# Fitting a nanobody to a bacterial MoaD/ThiS family protein

A loop phenylalanine is the only aromatic residue in this binding site on a bacterial MoaD/ThiS family protein. Around it lie aliphatic side chains, glycines, prolines and a few polar or positively charged groups.

Target sequence: MKIQAKSFFTVLSGGRPTIKVFDMPEGTTAEEVIREMKIDMSDGAIILINGRPSNEKSVLREGDDFAVMPPVSAA

Starting nanobody: QVQLVESGGGLVQAGGSLRLSCAASGYTSSIEFIGWFRQAPGKEREGVAAMYWRVGIPLYADSVKGRFTISRDKGKNTVYLQMDSLKPEDTATYYCAAALLGSTSDFYSQWGQGTQVTVSS

Backbone model:
């Protein structure tokens, strides 16, 4: 299945979001996509699936919209 | 296209407060992020705060955390920046900007004209 993944870590710098398309197996989880994106999660991140906050164990489906953004301080 | 109009700038003493407004109009269903940026003379423009529009998740630059709050009125397509505990280094022109769904160029493609904030010591 094809997953379009965006990184919003540049939101406050005004730079272009990183957008990549991955061809992943059925049953792929959010954490597996993040690994393919090579994003450092040591400070945490907010995971968005179809615009909704989700966790790293969430299973993705064909056509899902995947994004990650920096953590909020008061989240 | 989305149009953005800022208001609420002015002159304030250090330690004071101001509230900026950004009224959005046009094709506002296409907004992905709305943010506040600032630029002081001789400096590069920097991000201050932004909001992921679909859910209302805020983000802040470290320099303003705990002092500034971004919020919105969903019914009026208006975003606010409440600025408390203002310091002279907050003096800048403040711009509202929008990032639109499906953009293939710069992330923020829609910009307001800016509103001046001056913080006196």
């Amino acid at each position: 299945m094809k997953i379009q993944a965006k990184s919003f870590f540049t939101v406050l710098s005004g730079g272009r979001p990183t957008i990549k398309v991955f061809d992943m197996p059925e049953g792929t989880t959010a954490e597996e996509v993040i690994r393919e994106m090579k994003i450092d999660m040591s400070d945490g991140a907010i995971i968005l699936i179809n615009g909704r906050p989700s966790n790293e164990k969430s299973v993705l489906r064909e056509g899902d919209d995947f994004a990650v953004m920096p953590p909020v301080s008061a989240a | 296209q989305v149009q953005l109009v800022e208001s609420g700038g002015g002159l304030v003493q250090a330690g004071g407060s101001l509230r900026l407004s950004c009224a959005a109009s046009g094709y506002t269903s296409s907004i992905e992020f709305i943010g506040w940026f600032r630029q002081a003379p001789g400096k590069e423009r920097e991000g201050v705060a932004a909001m992921y529009w679909r859910v209302g998740i805020p983000l802040y630059a470290d320099s303003v955390k705990g002092r500034f709050t971004i919020s919105r009125d969903k019914g009026k397509n208006t975003v606010y920046l409440q600025m408390d505990s203002l310091k002279p280094e907050d003096t800048a022109t403040y711009y509202c900007a929008a990032a639109l769904l499906g953009s293939t160029s710069d992330f923020y493609s829609q910009w307001g004209q800016g509103t001046q904030v001056t913080v006196s010591s």

All structures and binding changes here come from computation, and none was measured in the lab. Residues are numbered sequentially along each chain, without an antibody numbering scheme. Each variant is made from the best design so far, the incumbent, and compared with it.

## 1. F33L

Can leucine replace the phenylalanine at position 33 in the binder's CDR1?

Prediction: F33L is predicted to bind far more weakly. F33 lies against target F8, V11 and M69, whereas the variant cannot be placed reliably. Leucine is also hydrophobic, so the patch probably needs the ring's size or flatness.

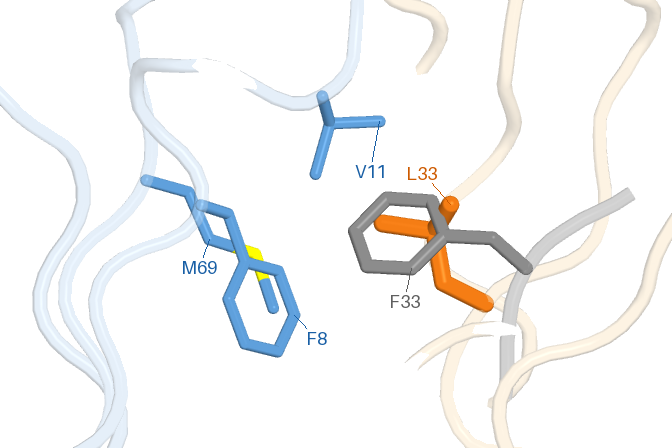
F33L, with the old side chain gray, the new one orange, and target F8, V11 and M69 blue. Dashes in these pictures mark polar contacts in a single prediction; only those that persist from model to model count as bonds in the text.

## 2. Y108E

What happens when Y108E puts a negative charge in CDR3?

Prediction: The mutation is computed to be strongly unfavorable. Binder Y108 touches target V11 and G14 and hydrogen-bonds to the V11 backbone. The variant's binding geometry is uncertain, but glutamate lacks both the ring and the hydrogen-bond donor, and either could matter.

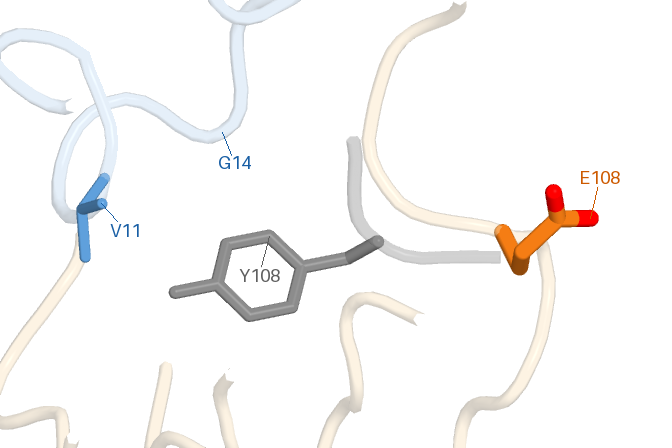
Y108E laid onto the incumbent's pose, with target V11 and G14.

## 3. R54P

How does CDR2 respond to the proline of R54P?

Prediction: Affinity is expected to stay about the same, so the incumbent stands. Arginine hydrogen-bonds to the backbone of target N50 and rests against G51, while proline makes no lasting contact. Those interactions appear to contribute little.

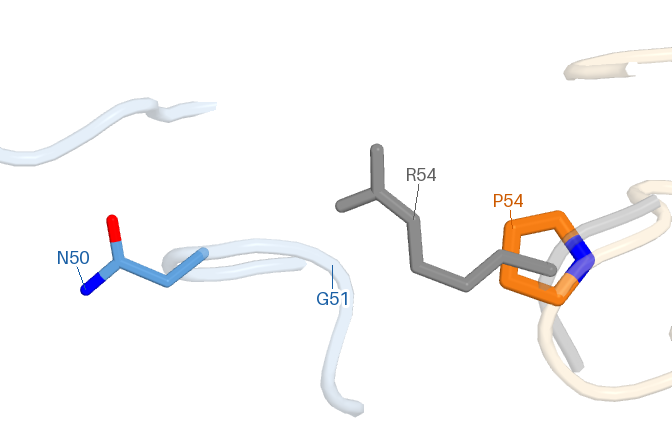
R54P beside target N50 and G51.

## 4. V55G

What if V55G removes the neighboring CDR2 side chain?

Prediction: V55G is computed to be roughly neutral and is not kept. The valine's contact with target P53 disappears, as does that between binder F33 and target M69. Neither seems essential here.

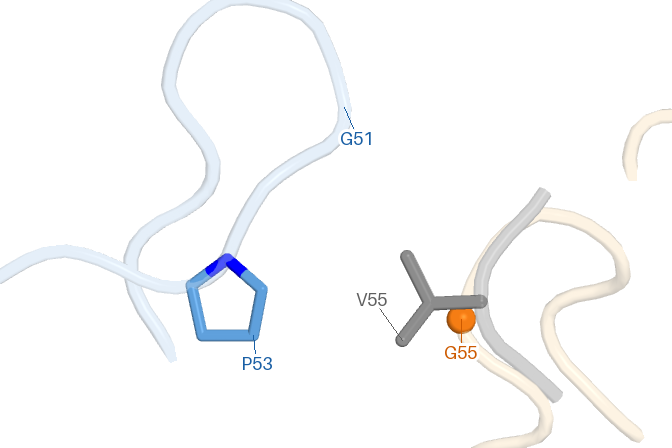
V55G with target G51 and P53.

## 5. E32Q

Does it matter if E32Q turns a CDR1 acid into its amide?

Prediction: This mutation is expected to reduce affinity sharply. Binder E32 forms a salt bridge with target K6 and leans on F8, and with glutamine no dependable complex emerges. Since the side chains are similar in size, the lost charge is the likeliest cause.

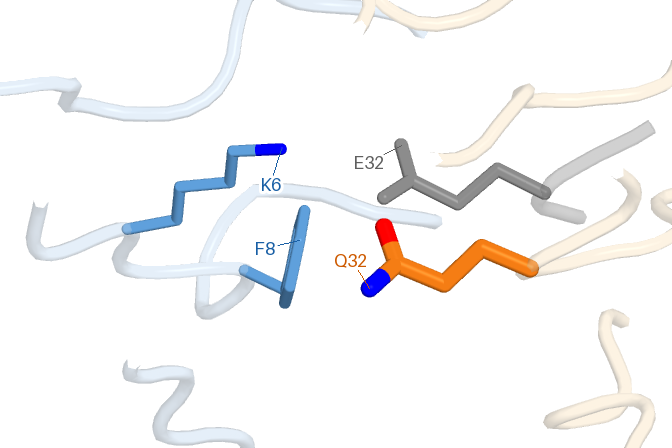
E32Q near target K6 and F8.

## 6. Y52R

How does arginine fare in place of the CDR2 tyrosine at 52?

Prediction: Y52R is predicted to bind much more weakly. The tyrosine sits against target L48 and M69, both nonpolar strand residues. Arginine's contacts cannot be assigned with confidence, but its charge plausibly suits that surface poorly.

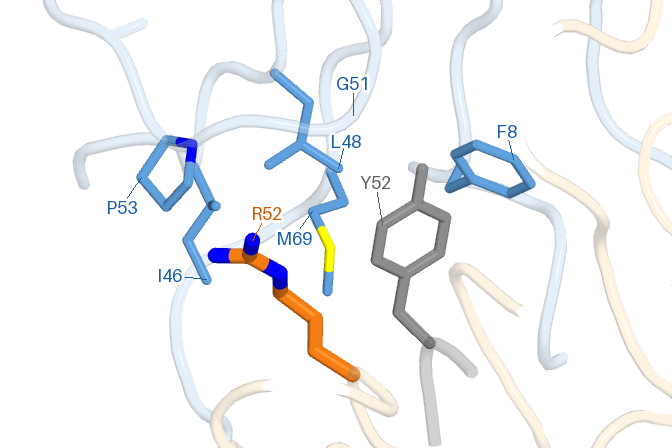
Y52R among target F8, I46, L48, G51, P53 and M69.

## 7. F33Y

What does adding a hydroxyl through F33Y do in CDR1?

Prediction: The addition is computed to be highly unfavorable. The ring is retained, yet its seat on target F8, V11 and M69 is no longer reliably modelled. Together with F33L, this suggests a snug nonpolar fit with little room for a polar tip.

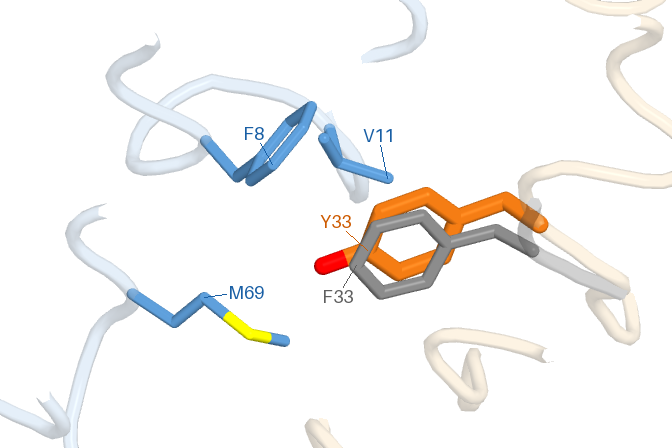
F33Y with target F8, V11 and M69.

## 8. Y108I

Does a branched hydrocarbon suit CDR3 position 108?

Prediction: Y108I is expected to reduce affinity greatly. Isoleucine cannot supply the tyrosine's hydrogen bond to target V11, and the variant finds no convincing placement. Charge alone therefore seems unlikely to explain Y108E.

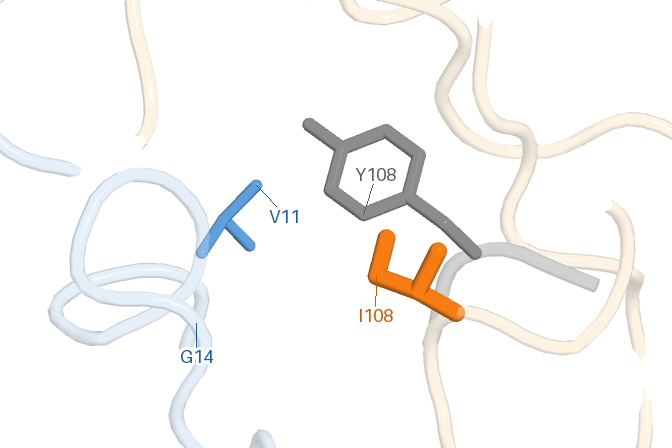
Y108I beside target V11 and G14.

## 9. Y108L

And Y108L, which moves the branch farther from the backbone?

Prediction: This variant too is predicted to bind far more weakly. Tyrosine's contacts with target V11 and G14 give way to an ill-defined complex. The position appears to need a ring, a hydrogen-bond donor, or both.

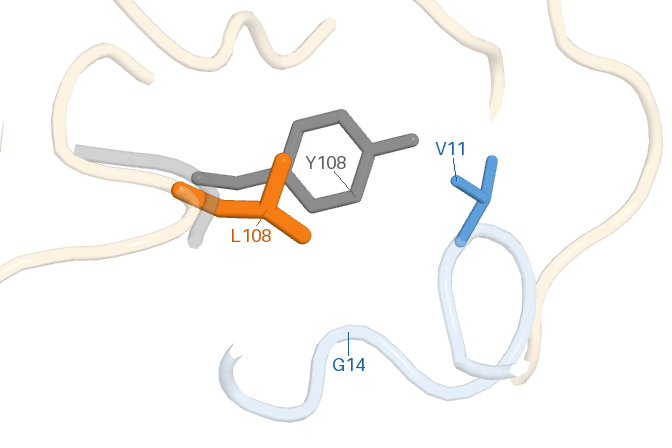
Y108L laid onto the incumbent's pose, with target V11 and G14.

## 10. F107V

What follows when F107V shrinks the adjacent CDR3 residue?

Prediction: The mutation is computed to be unfavorable, and the starting design remains the incumbent. Binder F107 spans target F8, V11 and P17. Valine may be too short to do so, although the variant's position is too uncertain to check.

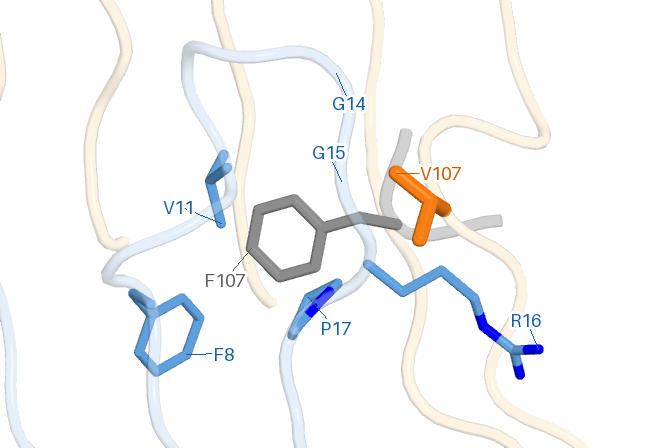
F107V with target F8, V11 and G14 through P17.

## 11. F107Y

What if the same residue gains a hydroxyl through F107Y?

Prediction: The variant is predicted to bind more tightly and becomes the incumbent. Tyrosine keeps target V11 and P17, leaves F8, and adds G15 and R16. Elsewhere, binder Y52 reaches target F8, and binder S103 gains a backbone hydrogen bond to target R16. Broader coverage of this target loop may explain the gain.

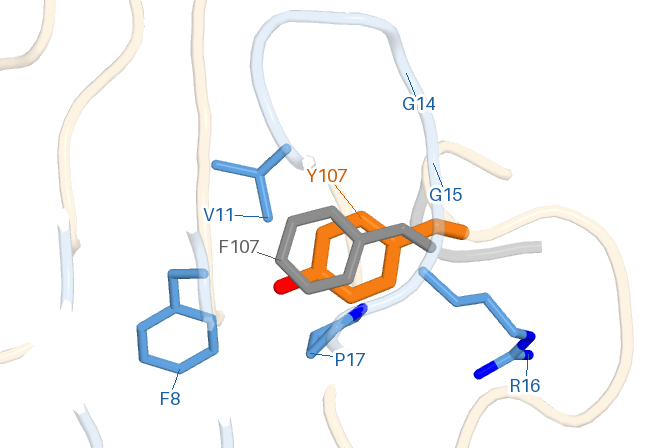
F107Y with target F8, V11 and G14 through P17.

## 12. L59Y

How does a ring fare at CDR2 position 59?

Prediction: L59Y is expected to reduce affinity and is dropped. Like leucine, tyrosine touches target L12, M69 and P70, and it adds a hydrogen bond to the P70 backbone. However, binder Y52 loses target F8 and G51, and binder I57 loses target M69. The extra bulk may unsettle its neighbors, costing more than the bond returns.

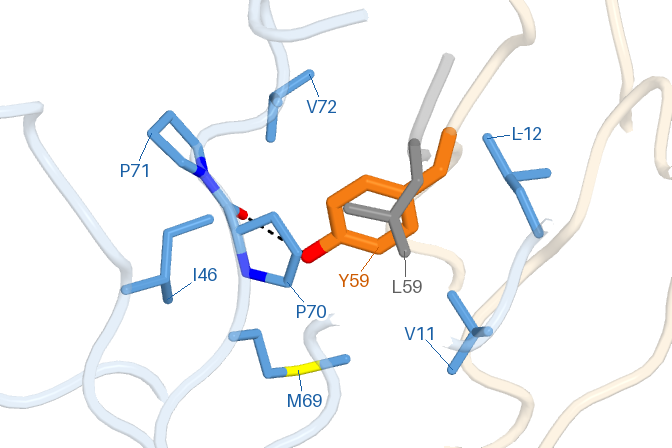
L59Y among target V11, L12, I46 and M69 through V72.

## 13. Y108W

What does the larger ring system of Y108W do in CDR3?

Prediction: Y108W is computed to be strongly favorable and joins F107Y in the incumbent. Tryptophan preserves the hydrogen bond to the target V11 backbone, while its packing shifts from V11 and G14 to G15. Binder A50 now meets target L12, but binder F37 leaves target G14, and binder S103 and S105 lose their backbone hydrogen bonds to target R16.

The contacts alone do not explain so large a gain. Possibly the broad indole lies well against the exposed backbone at glycine while still donating a hydrogen bond.

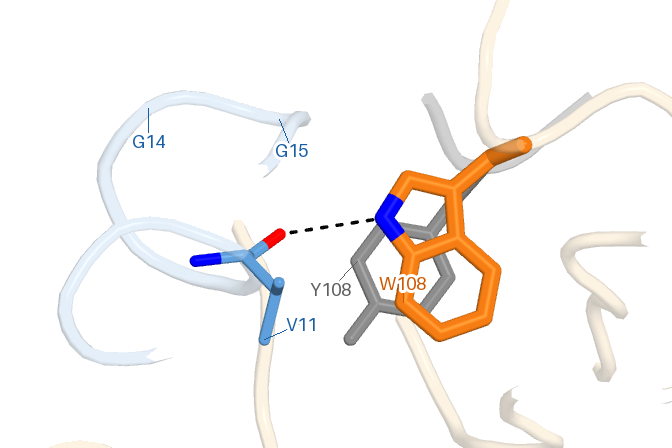
Y108W beside target V11, G14 and G15.

## 14. W108V

Can the compact side chain of W108V serve in that spot?

Prediction: The variant is predicted to bind much more weakly. Valine has no donor for the target V11 backbone and no flat face for G15, and no trustworthy arrangement emerges. This matches the other nonaromatic replacements here.

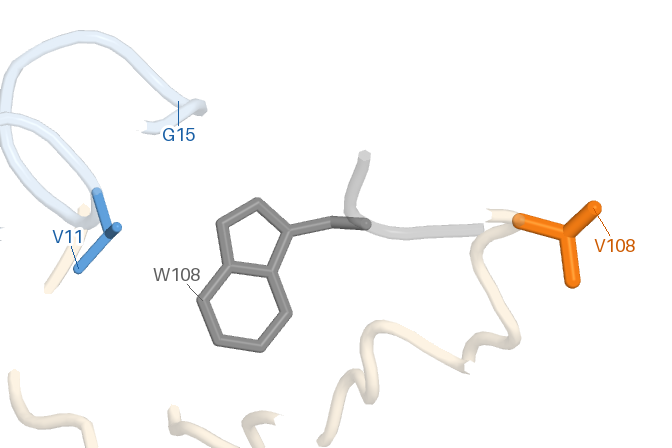
W108V laid onto the incumbent's pose, with target V11 and G15.

## 15. Y107R

How does a long, charged side chain behave at CDR3 position 107?

Prediction: Y107R is expected to reduce affinity steeply. Tyrosine touches target V11, R16 and P17, while arginine retains only P17. Binder L59 and W108 pick up target V11, but binder F33, A50 and W108 lose target M69, L12 and G15, respectively. Lost ring packing, and perhaps repulsion from target R16, could be responsible.

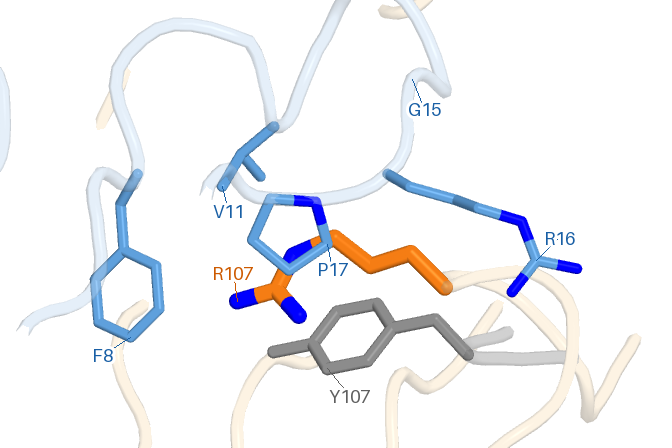
Y107R with target F8, V11, G15, R16 and P17.

## 16. Y107F

With binder W108 in place, what does reverting through Y107F do?

Prediction: Computed binding is essentially unchanged, and the incumbent keeps Y107. Phenylalanine likewise touches target V11, R16 and P17, so the hydroxyl's earlier benefit seems to depend on context. Binder W108 gains target V11 as binder F33 loses it. Binder E32 also loses target F8 and its salt bridge to K6, a loss whose small effect is hard to reconcile with E32Q from contacts alone.

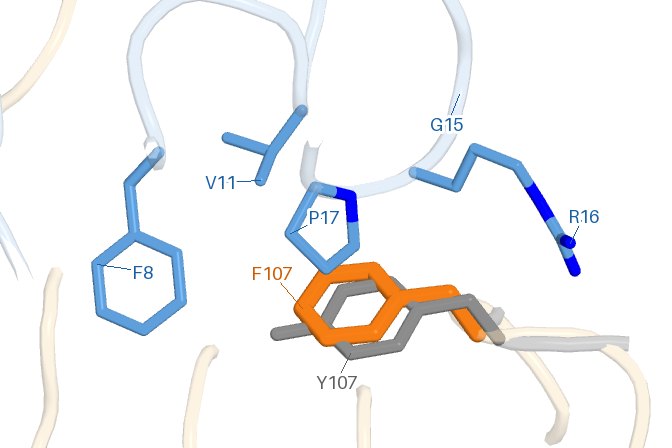
Y107F with target F8, V11, G15, R16 and P17.

## The resulting design

The best design carries F107Y and Y108W. It is predicted to bind far more tightly than the start, through a confidently modelled interface.

Final nanobody: QVQLVESGGGLVQAGGSLRLSCAASGYTSSIEFIGWFRQAPGKEREGVAAMYWRVGIPLYADSVKGRFTISRDKGKNTVYLQMDSLKPEDTATYYCAAALLGSTSDYWSQWGQGTQVTVSS

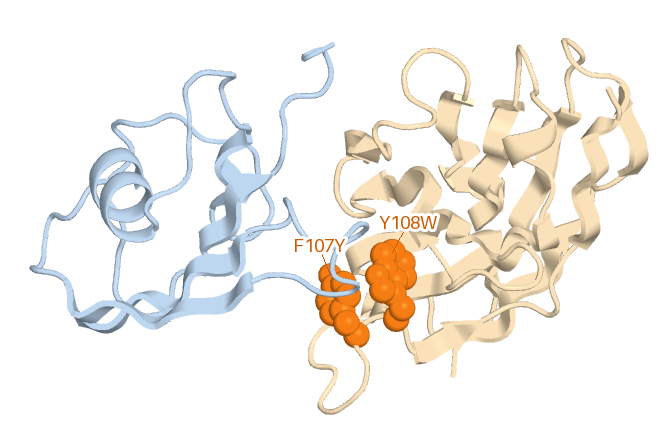
The whole final complex, with the target pale blue, the binder pale orange, and binder Y107 and W108 as orange spheres.

## What this target wants

The predictions favor aromatic CDR3 residues against the target loop from V11 to P17. Binder position 108 does best with tryptophan, which combines a broad ring with a donor for the target V11 backbone. Beside it, position 107 accepts tyrosine or phenylalanine.

In CDR1, they favor phenylalanine at 33 against target F8, V11 and M69, and glutamate at 32 near target K6, although that salt bridge is not always present. In CDR2, they favor tyrosine at 52 and leucine at 59 around target M69, while positions 54 and 55 tolerate the mutations tried.

For predicted affinity, avoid replacing the interface rings with aliphatic or charged side chains, neutralizing binder E32, or putting tyrosine at binder position 33 or 59.